The surface we are looking at belongs to a HIT domain-containing protein from Pseudomonadota. It is mostly helical, with a largely hydrophobic stretch bordered by loops and charged side chains, and a 74-residue minibinder lay across it with two helices.

The target sequence: MTEYHLDERLARDSDLVTKIGLCELRLMKDGRWPWLVLIPQRGGISEVFELTPLDQTMLTFETALVGEALKRATGATKINVAAIGNIVRQLHVHVIARNEGDPNWPGPVWGFGSAEIRDDEERASLAAKLVEALKS

The starting binder: GDEEEKEILKYIKDELKELKSRMGKIYDVLSDGNDERVERRIKRAERAIKKYLVEYYIEYYGLDPDYYDYFMNL

Nobody measured binding here; every structure and outcome came from computational prediction. Each design was compared with the baseline, the best binder up to that point.

## Positions 42 and 53

With threonine in place of Ile42 and arginine in place of Leu53, the binder's predicted binding was far lower. In its second helix, Ile42 had rested on the target's Phe61, and Leu53 on its Pro53 and Leu54. No reliable complex emerged. Polar groups probably suited these greasy contacts poorly, though either mutation could have been responsible.

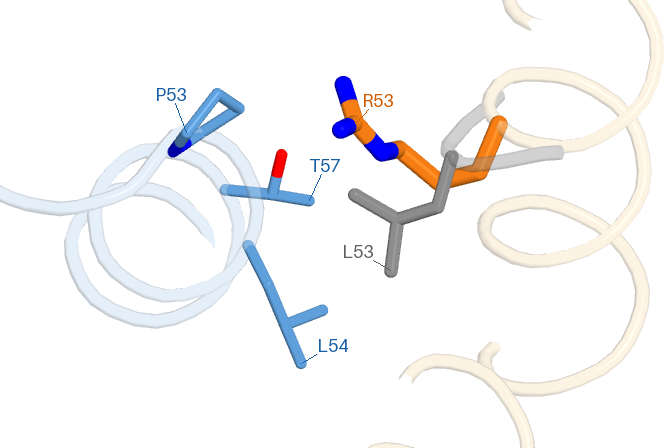
Arginine (orange) in place of binder Leu53 (gray), with target Pro53, Leu54 and Thr57 (blue). Each close-up shows one of several predicted models, with close polar atoms joined by dashes; a bond that most other predictions lack is treated as absent in the text.

## Positions 22 and 25

Glutamate in place of Arg22 and aspartate in place of Lys25, both in the first helix, increased predicted affinity over the baseline. Arg22 had sat near the target's Arg42, positive against positive. Glu22 formed a salt bridge with it instead, as did binder Glu18, although Glu22 also neighboured the target's negative Asp55. Position 25 only grazed the target before and after. Relief of repulsion is a plausible explanation, but the mutations were not separated. Both were carried forward.

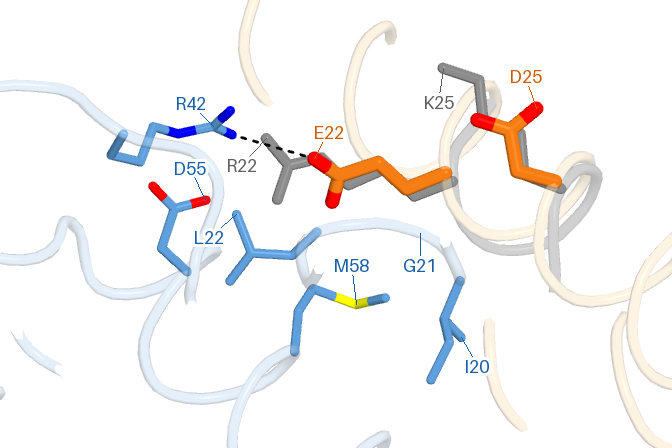
Glutamate and aspartate in place of binder Arg22 and Lys25, near target Ile20, Gly21, Arg42 and Asp55.

## Position 26

When arginine went in place of Ile26, binding was expected to be much poorer. Isoleucine had nestled against the target's Ile20, Phe61 and Glu62, and without it the binder could not be placed with confidence. Even with a glutamate nearby, this mostly nonpolar spot apparently could not accommodate a long, charged side chain.

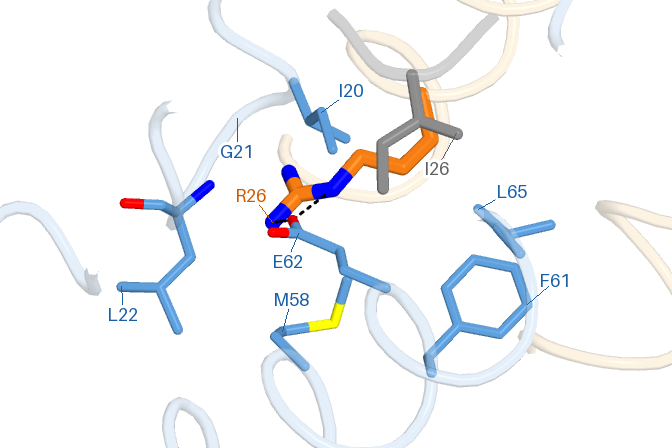
Arginine in place of binder Ile26, among target Ile20, Phe61 and Glu62.

## Positions 29, 30 and 57

The design with aspartate in place of Val29, tyrosine in place of Leu30 and phenylalanine in place of Tyr57 was predicted to bind far less tightly. Val29 had leaned on the target's Leu134 and Leu30 on its Leu65, while Tyr57 merely brushed its Pro53 and Leu54. The new arrangement was too uncertain to read. A charge against leucine is one suspect, and crowding by tyrosine another.

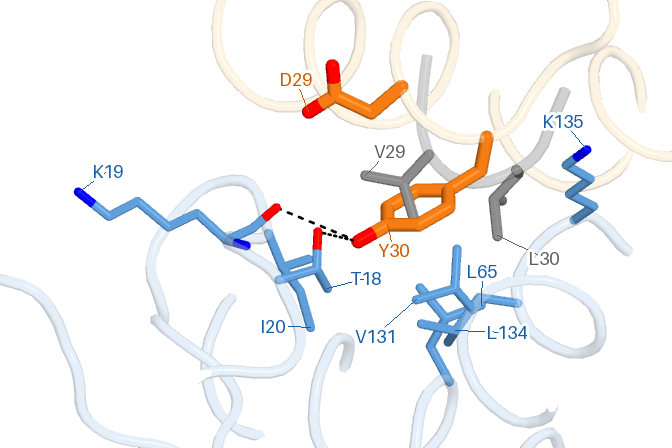
Aspartate and tyrosine in place of binder Val29 and Leu30, beside target Leu65 and Leu134.

## Positions 15, 18 and 56

For phenylalanine in place of Glu15, tyrosine in place of Glu18 and leucine in place of Tyr56, computed binding was much lower. Glu15 had hydrogen-bonded to the target's Thr52, Glu18 had paired with its Arg42, and Tyr56 had covered its Pro53. Again there was no trustworthy complex. Replacing the glutamates with bulky rings may have been costly, but the blame cannot be assigned.

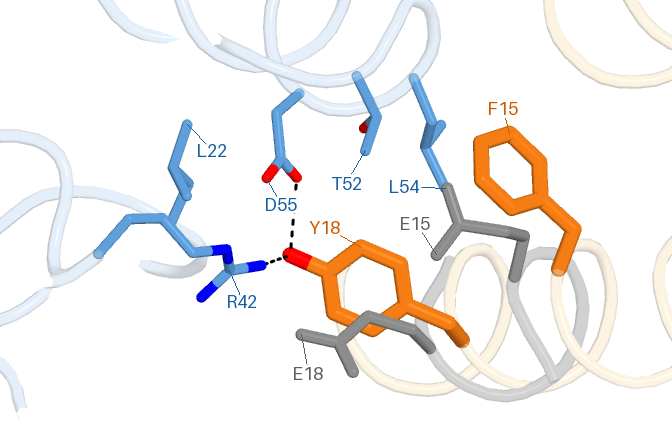
Phenylalanine and tyrosine in place of binder Glu15 and Glu18, near target Arg42, Thr52 and Leu54.

## Position 29

Glycine in place of Val29 sharply decreased predicted affinity. The contact with target Leu134 disappeared, leaving only a light touch on Lys135. Further away, binder Ile49 reached target Phe61, but Glu18 lost its salt bridge and Glu22 slipped off the target's Gly21 and Leu22. Glycine has no side chain to bury and tends to loosen helices, which may explain why the disturbance spread.

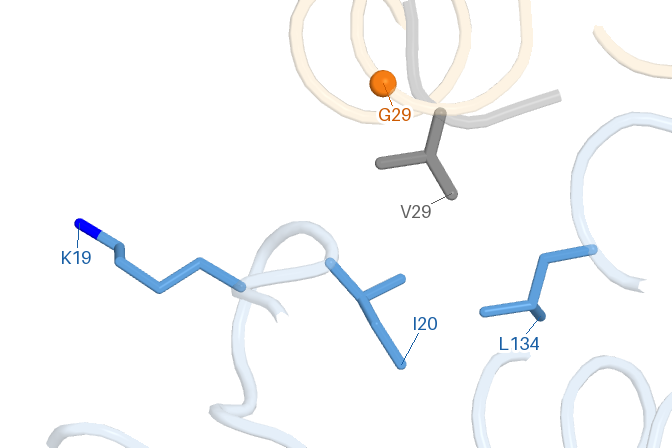
Glycine in place of binder Val29, facing target Lys19, Ile20 and Leu134.

## Positions 1, 15 and 64

With serine in place of Gly1, glutamine in place of Glu15 and serine in place of Asp64, binding was likely to be better. The contacts do not explain this. Positions 1 and 64 lay in loops with no lasting hold on the target, and Gln15 only skimmed the target's Thr52 and Leu54, giving up glutamate's hydrogen bond and packing. All three mutations entered the baseline.

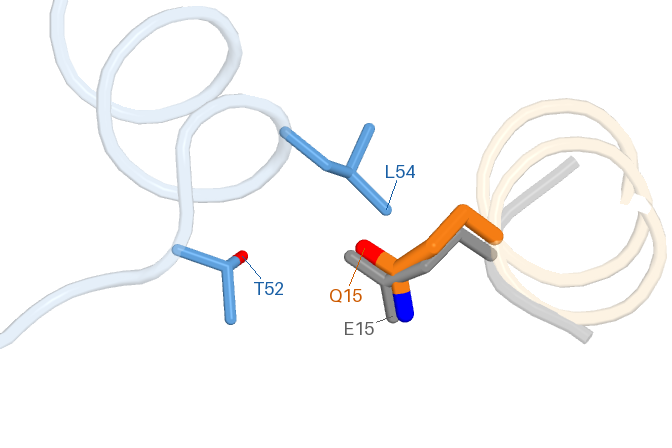
Glutamine in place of binder Glu15, beside target Thr52 and Leu54.

## Position 22

The design with tyrosine in place of Glu22 was expected to bind far more tightly than the baseline. Tyrosine kept the contacts with the target's Gly21 and Leu22 and extended them to its Leu54 and Met58. It also traded the salt bridge for hydrogen bonds to target Arg42 and Asp55, removing the like-charge pairing with the latter. A ring tipped with a hydroxyl seems well matched to a hydrophobic patch edged by opposite charges. Tyr22 was kept.

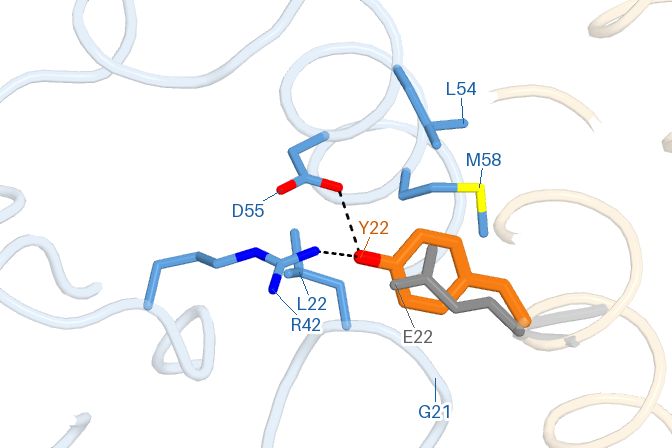
Tyrosine in place of binder Glu22, among target Leu22, Arg42, Leu54, Asp55 and Met58.

## Position 22 again

For asparagine in place of Tyr22, modelled binding was lower. Asparagine hardly reached the target's Gly21 and Met58, and tyrosine's packing and hydrogen bonds were gone, although binder Leu30 settled onto target Leu65. Being polar was evidently not enough; the side chain was probably too short to span the site.

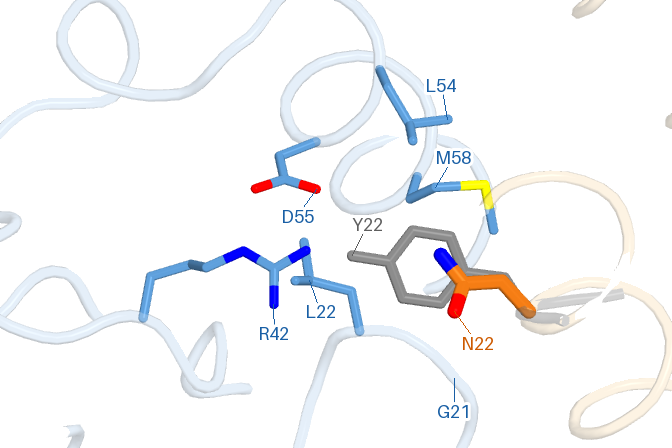
Asparagine in place of binder Tyr22, near target Gly21, Arg42, Asp55 and Met58.

## Positions 18, 19 and 56

Leucine in place of Glu18, serine in place of Leu19 and asparagine in place of Tyr56 decreased computed affinity. Positions 18 and 19 both stayed against the target's Leu54, but the salt bridge to its Arg42 was lost, along with an unfavourable approach to its Asp55. Asn56 scarcely met target Pro53, which tyrosine had covered. The lost bridge and the smaller side chains could each have contributed.

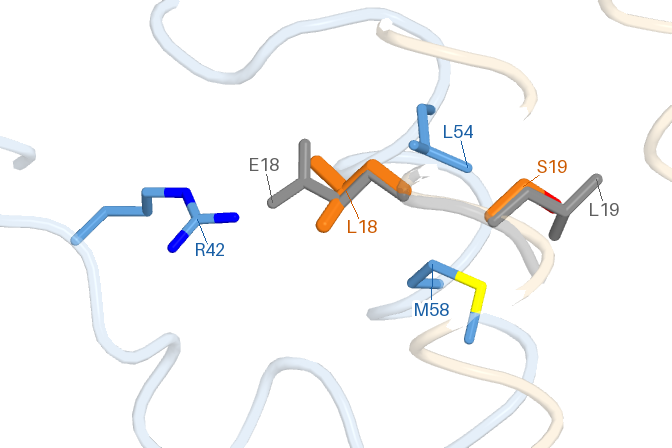
Leucine and serine in place of binder Glu18 and Leu19, with target Arg42, Leu54 and Met58.

## Position 15

When tyrosine went in place of Gln15, binding was predicted to be far poorer. Yet tyrosine lay snugly against the target's Thr52 and Leu54, which glutamine had only grazed. The contacts offer no explanation, and they remind us that more contact need not mean a better design.

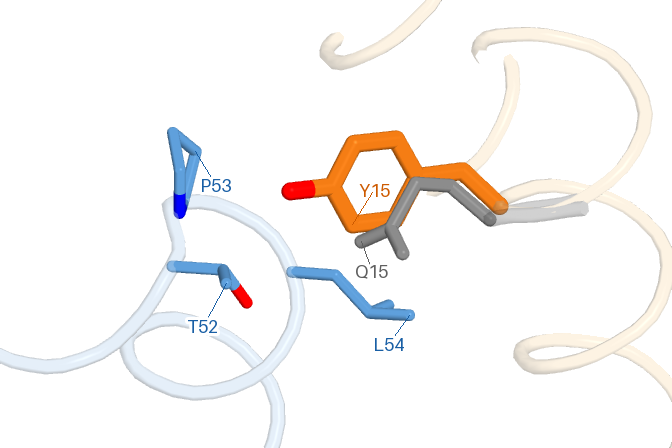
Tyrosine in place of binder Gln15, beside target Thr52, Pro53 and Leu54.

## Position 25

The design with tyrosine in place of Asp25 was expected to bind less tightly. Both side chains made only glancing contact with the target's Ile20 and Gly21, so the ring gained no real packing. Why it did worse is not apparent from the interface.

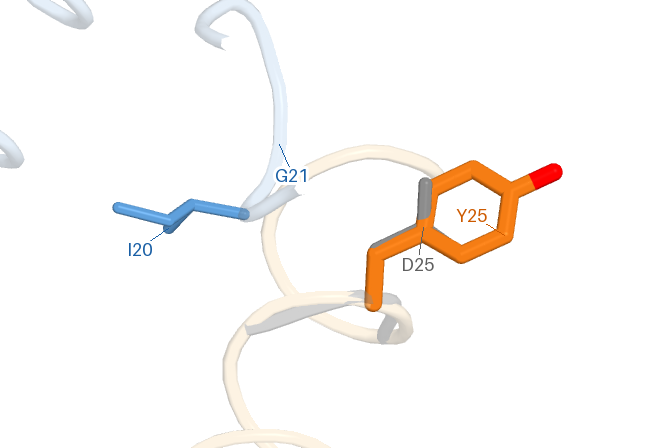
Tyrosine in place of binder Asp25, near target Ile20 and Gly21.

## Positions 22 and 56

For histidine in place of Tyr22 and phenylalanine in place of Tyr56, predicted binding was much lower. Phe56 still covered the target's Pro53. His22 held on to the target's Gly21, Leu22 and Met58, but lost Leu54 and the hydrogen bonds to Arg42 and Asp55. That points toward the shorter ring at position 22, although the missing hydroxyl at 56 may also have mattered.

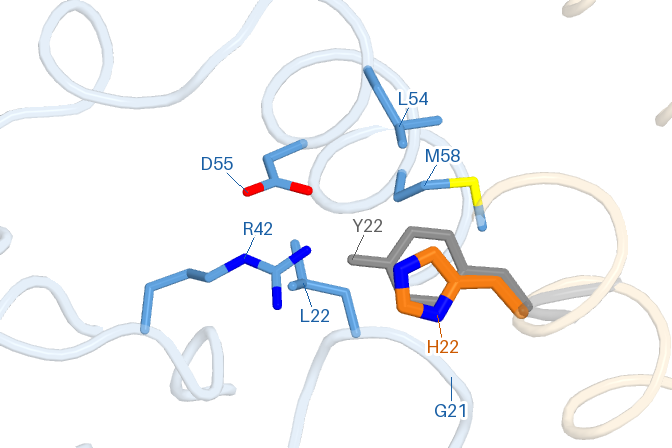
Histidine in place of binder Tyr22, among target Leu22, Arg42, Leu54, Asp55 and Met58.

## Position 26 again

Glutamate in place of Ile26 greatly decreased modelled affinity. It abandoned the target's Ile20, Phe61 and Glu62 for Gly21, and binder Tyr27 moved onto Ile20 and Phe61 instead. The binder's Val29 also lost target Leu134, and its Asp32 lost the salt bridge to Lys135. The binder seems to have shifted rather than bury a charge. Taken with the arginine result, this suggests that neither sign of charge belongs here.

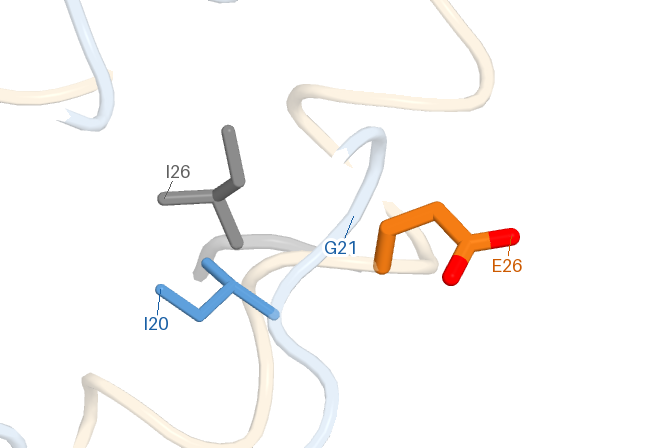
Glutamate in place of binder Ile26, with the old binder laid onto the new pose, near target Ile20 and Gly21.

## Positions 26 and 30

With valine in place of Ile26 and asparagine in place of Leu30, binding was likely to be poorer. The smaller valine kept only Phe61 among isoleucine's target partners. Leu30 had by now been only loosely touching the target, whereas Asn30 hydrogen-bonded to the backbone of its Leu134 and, main chain to main chain, to its Ser136. Meanwhile, binder Arg41 lost its salt bridge to target Glu68. The new bonds apparently did not make up for the losses.

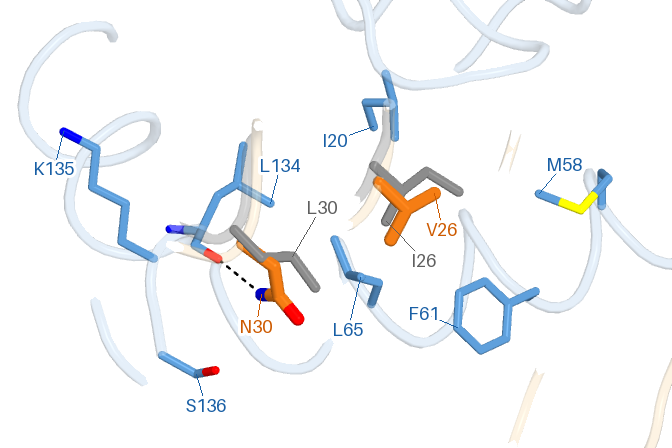
Valine and asparagine in place of binder Ile26 and Leu30, with target Phe61, Leu134 and Ser136.

## Position 19

The design with methionine in place of Leu19 was predicted to bind about as well as the baseline. Both residues rested on the target's Leu54, so a similarly sized hydrophobic side chain seemed to do the same job. Leucine stayed.

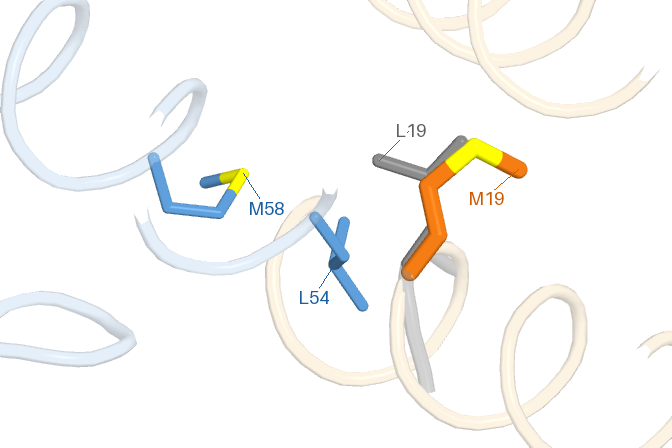
Methionine in place of binder Leu19, against target Leu54 and near Met58.

## What this target wants

The best design was the one that introduced Tyr22, and it also carried Ser1, Gln15, Asp25 and Ser64. Its interface was modelled with confidence, and its predicted binding was far better than that of the starting binder.

Its sequence: SDEEEKEILKYIKDQLKELKSYMGDIYDVLSDGNDERVERRIKRAERAIKKYLVEYYIEYYGLSPDYYDYFMNL

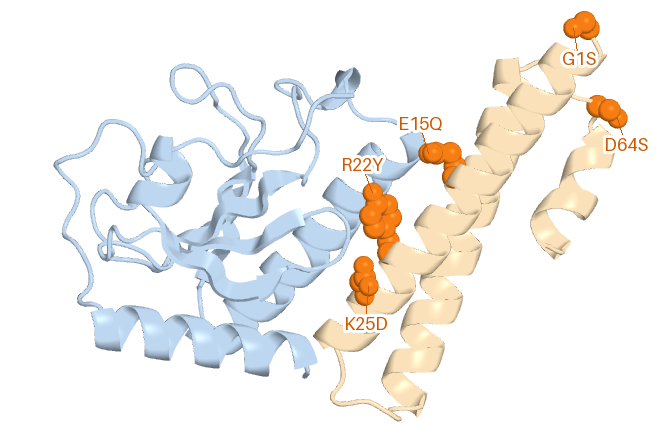
The final complex, with the target pale blue, the binder pale orange and side chains that differ from the start as orange spheres.

The predictions favoured tyrosine at binder position 22, where it could cover the target's Leu22, Leu54 and Met58 while hydrogen-bonding to Arg42 and Asp55. They favoured isoleucine at 26, against target Ile20 and Phe61, and valine at 29, against target Leu134. At 19, leucine or methionine served.

The binder's Met23, Ala45, Ile49, Leu53 and Tyr56 completed the hydrophobic face along the target's helix from Pro53 to Phe61. Around it, binder Glu18, Asp32 and Arg41 paired with target Arg42, Lys135 and Glu68, respectively. None of these was tested alone, so the case for them is less direct.

The predictions argued against charge at binder position 26, glycine at 29, shorter polar residues replacing Tyr22, and tyrosine at the peripheral positions 15 and 25. Overall, they favoured well-fitted nonpolar side chains in the middle, complementary charges at the edges, and a tyrosine where the two meet.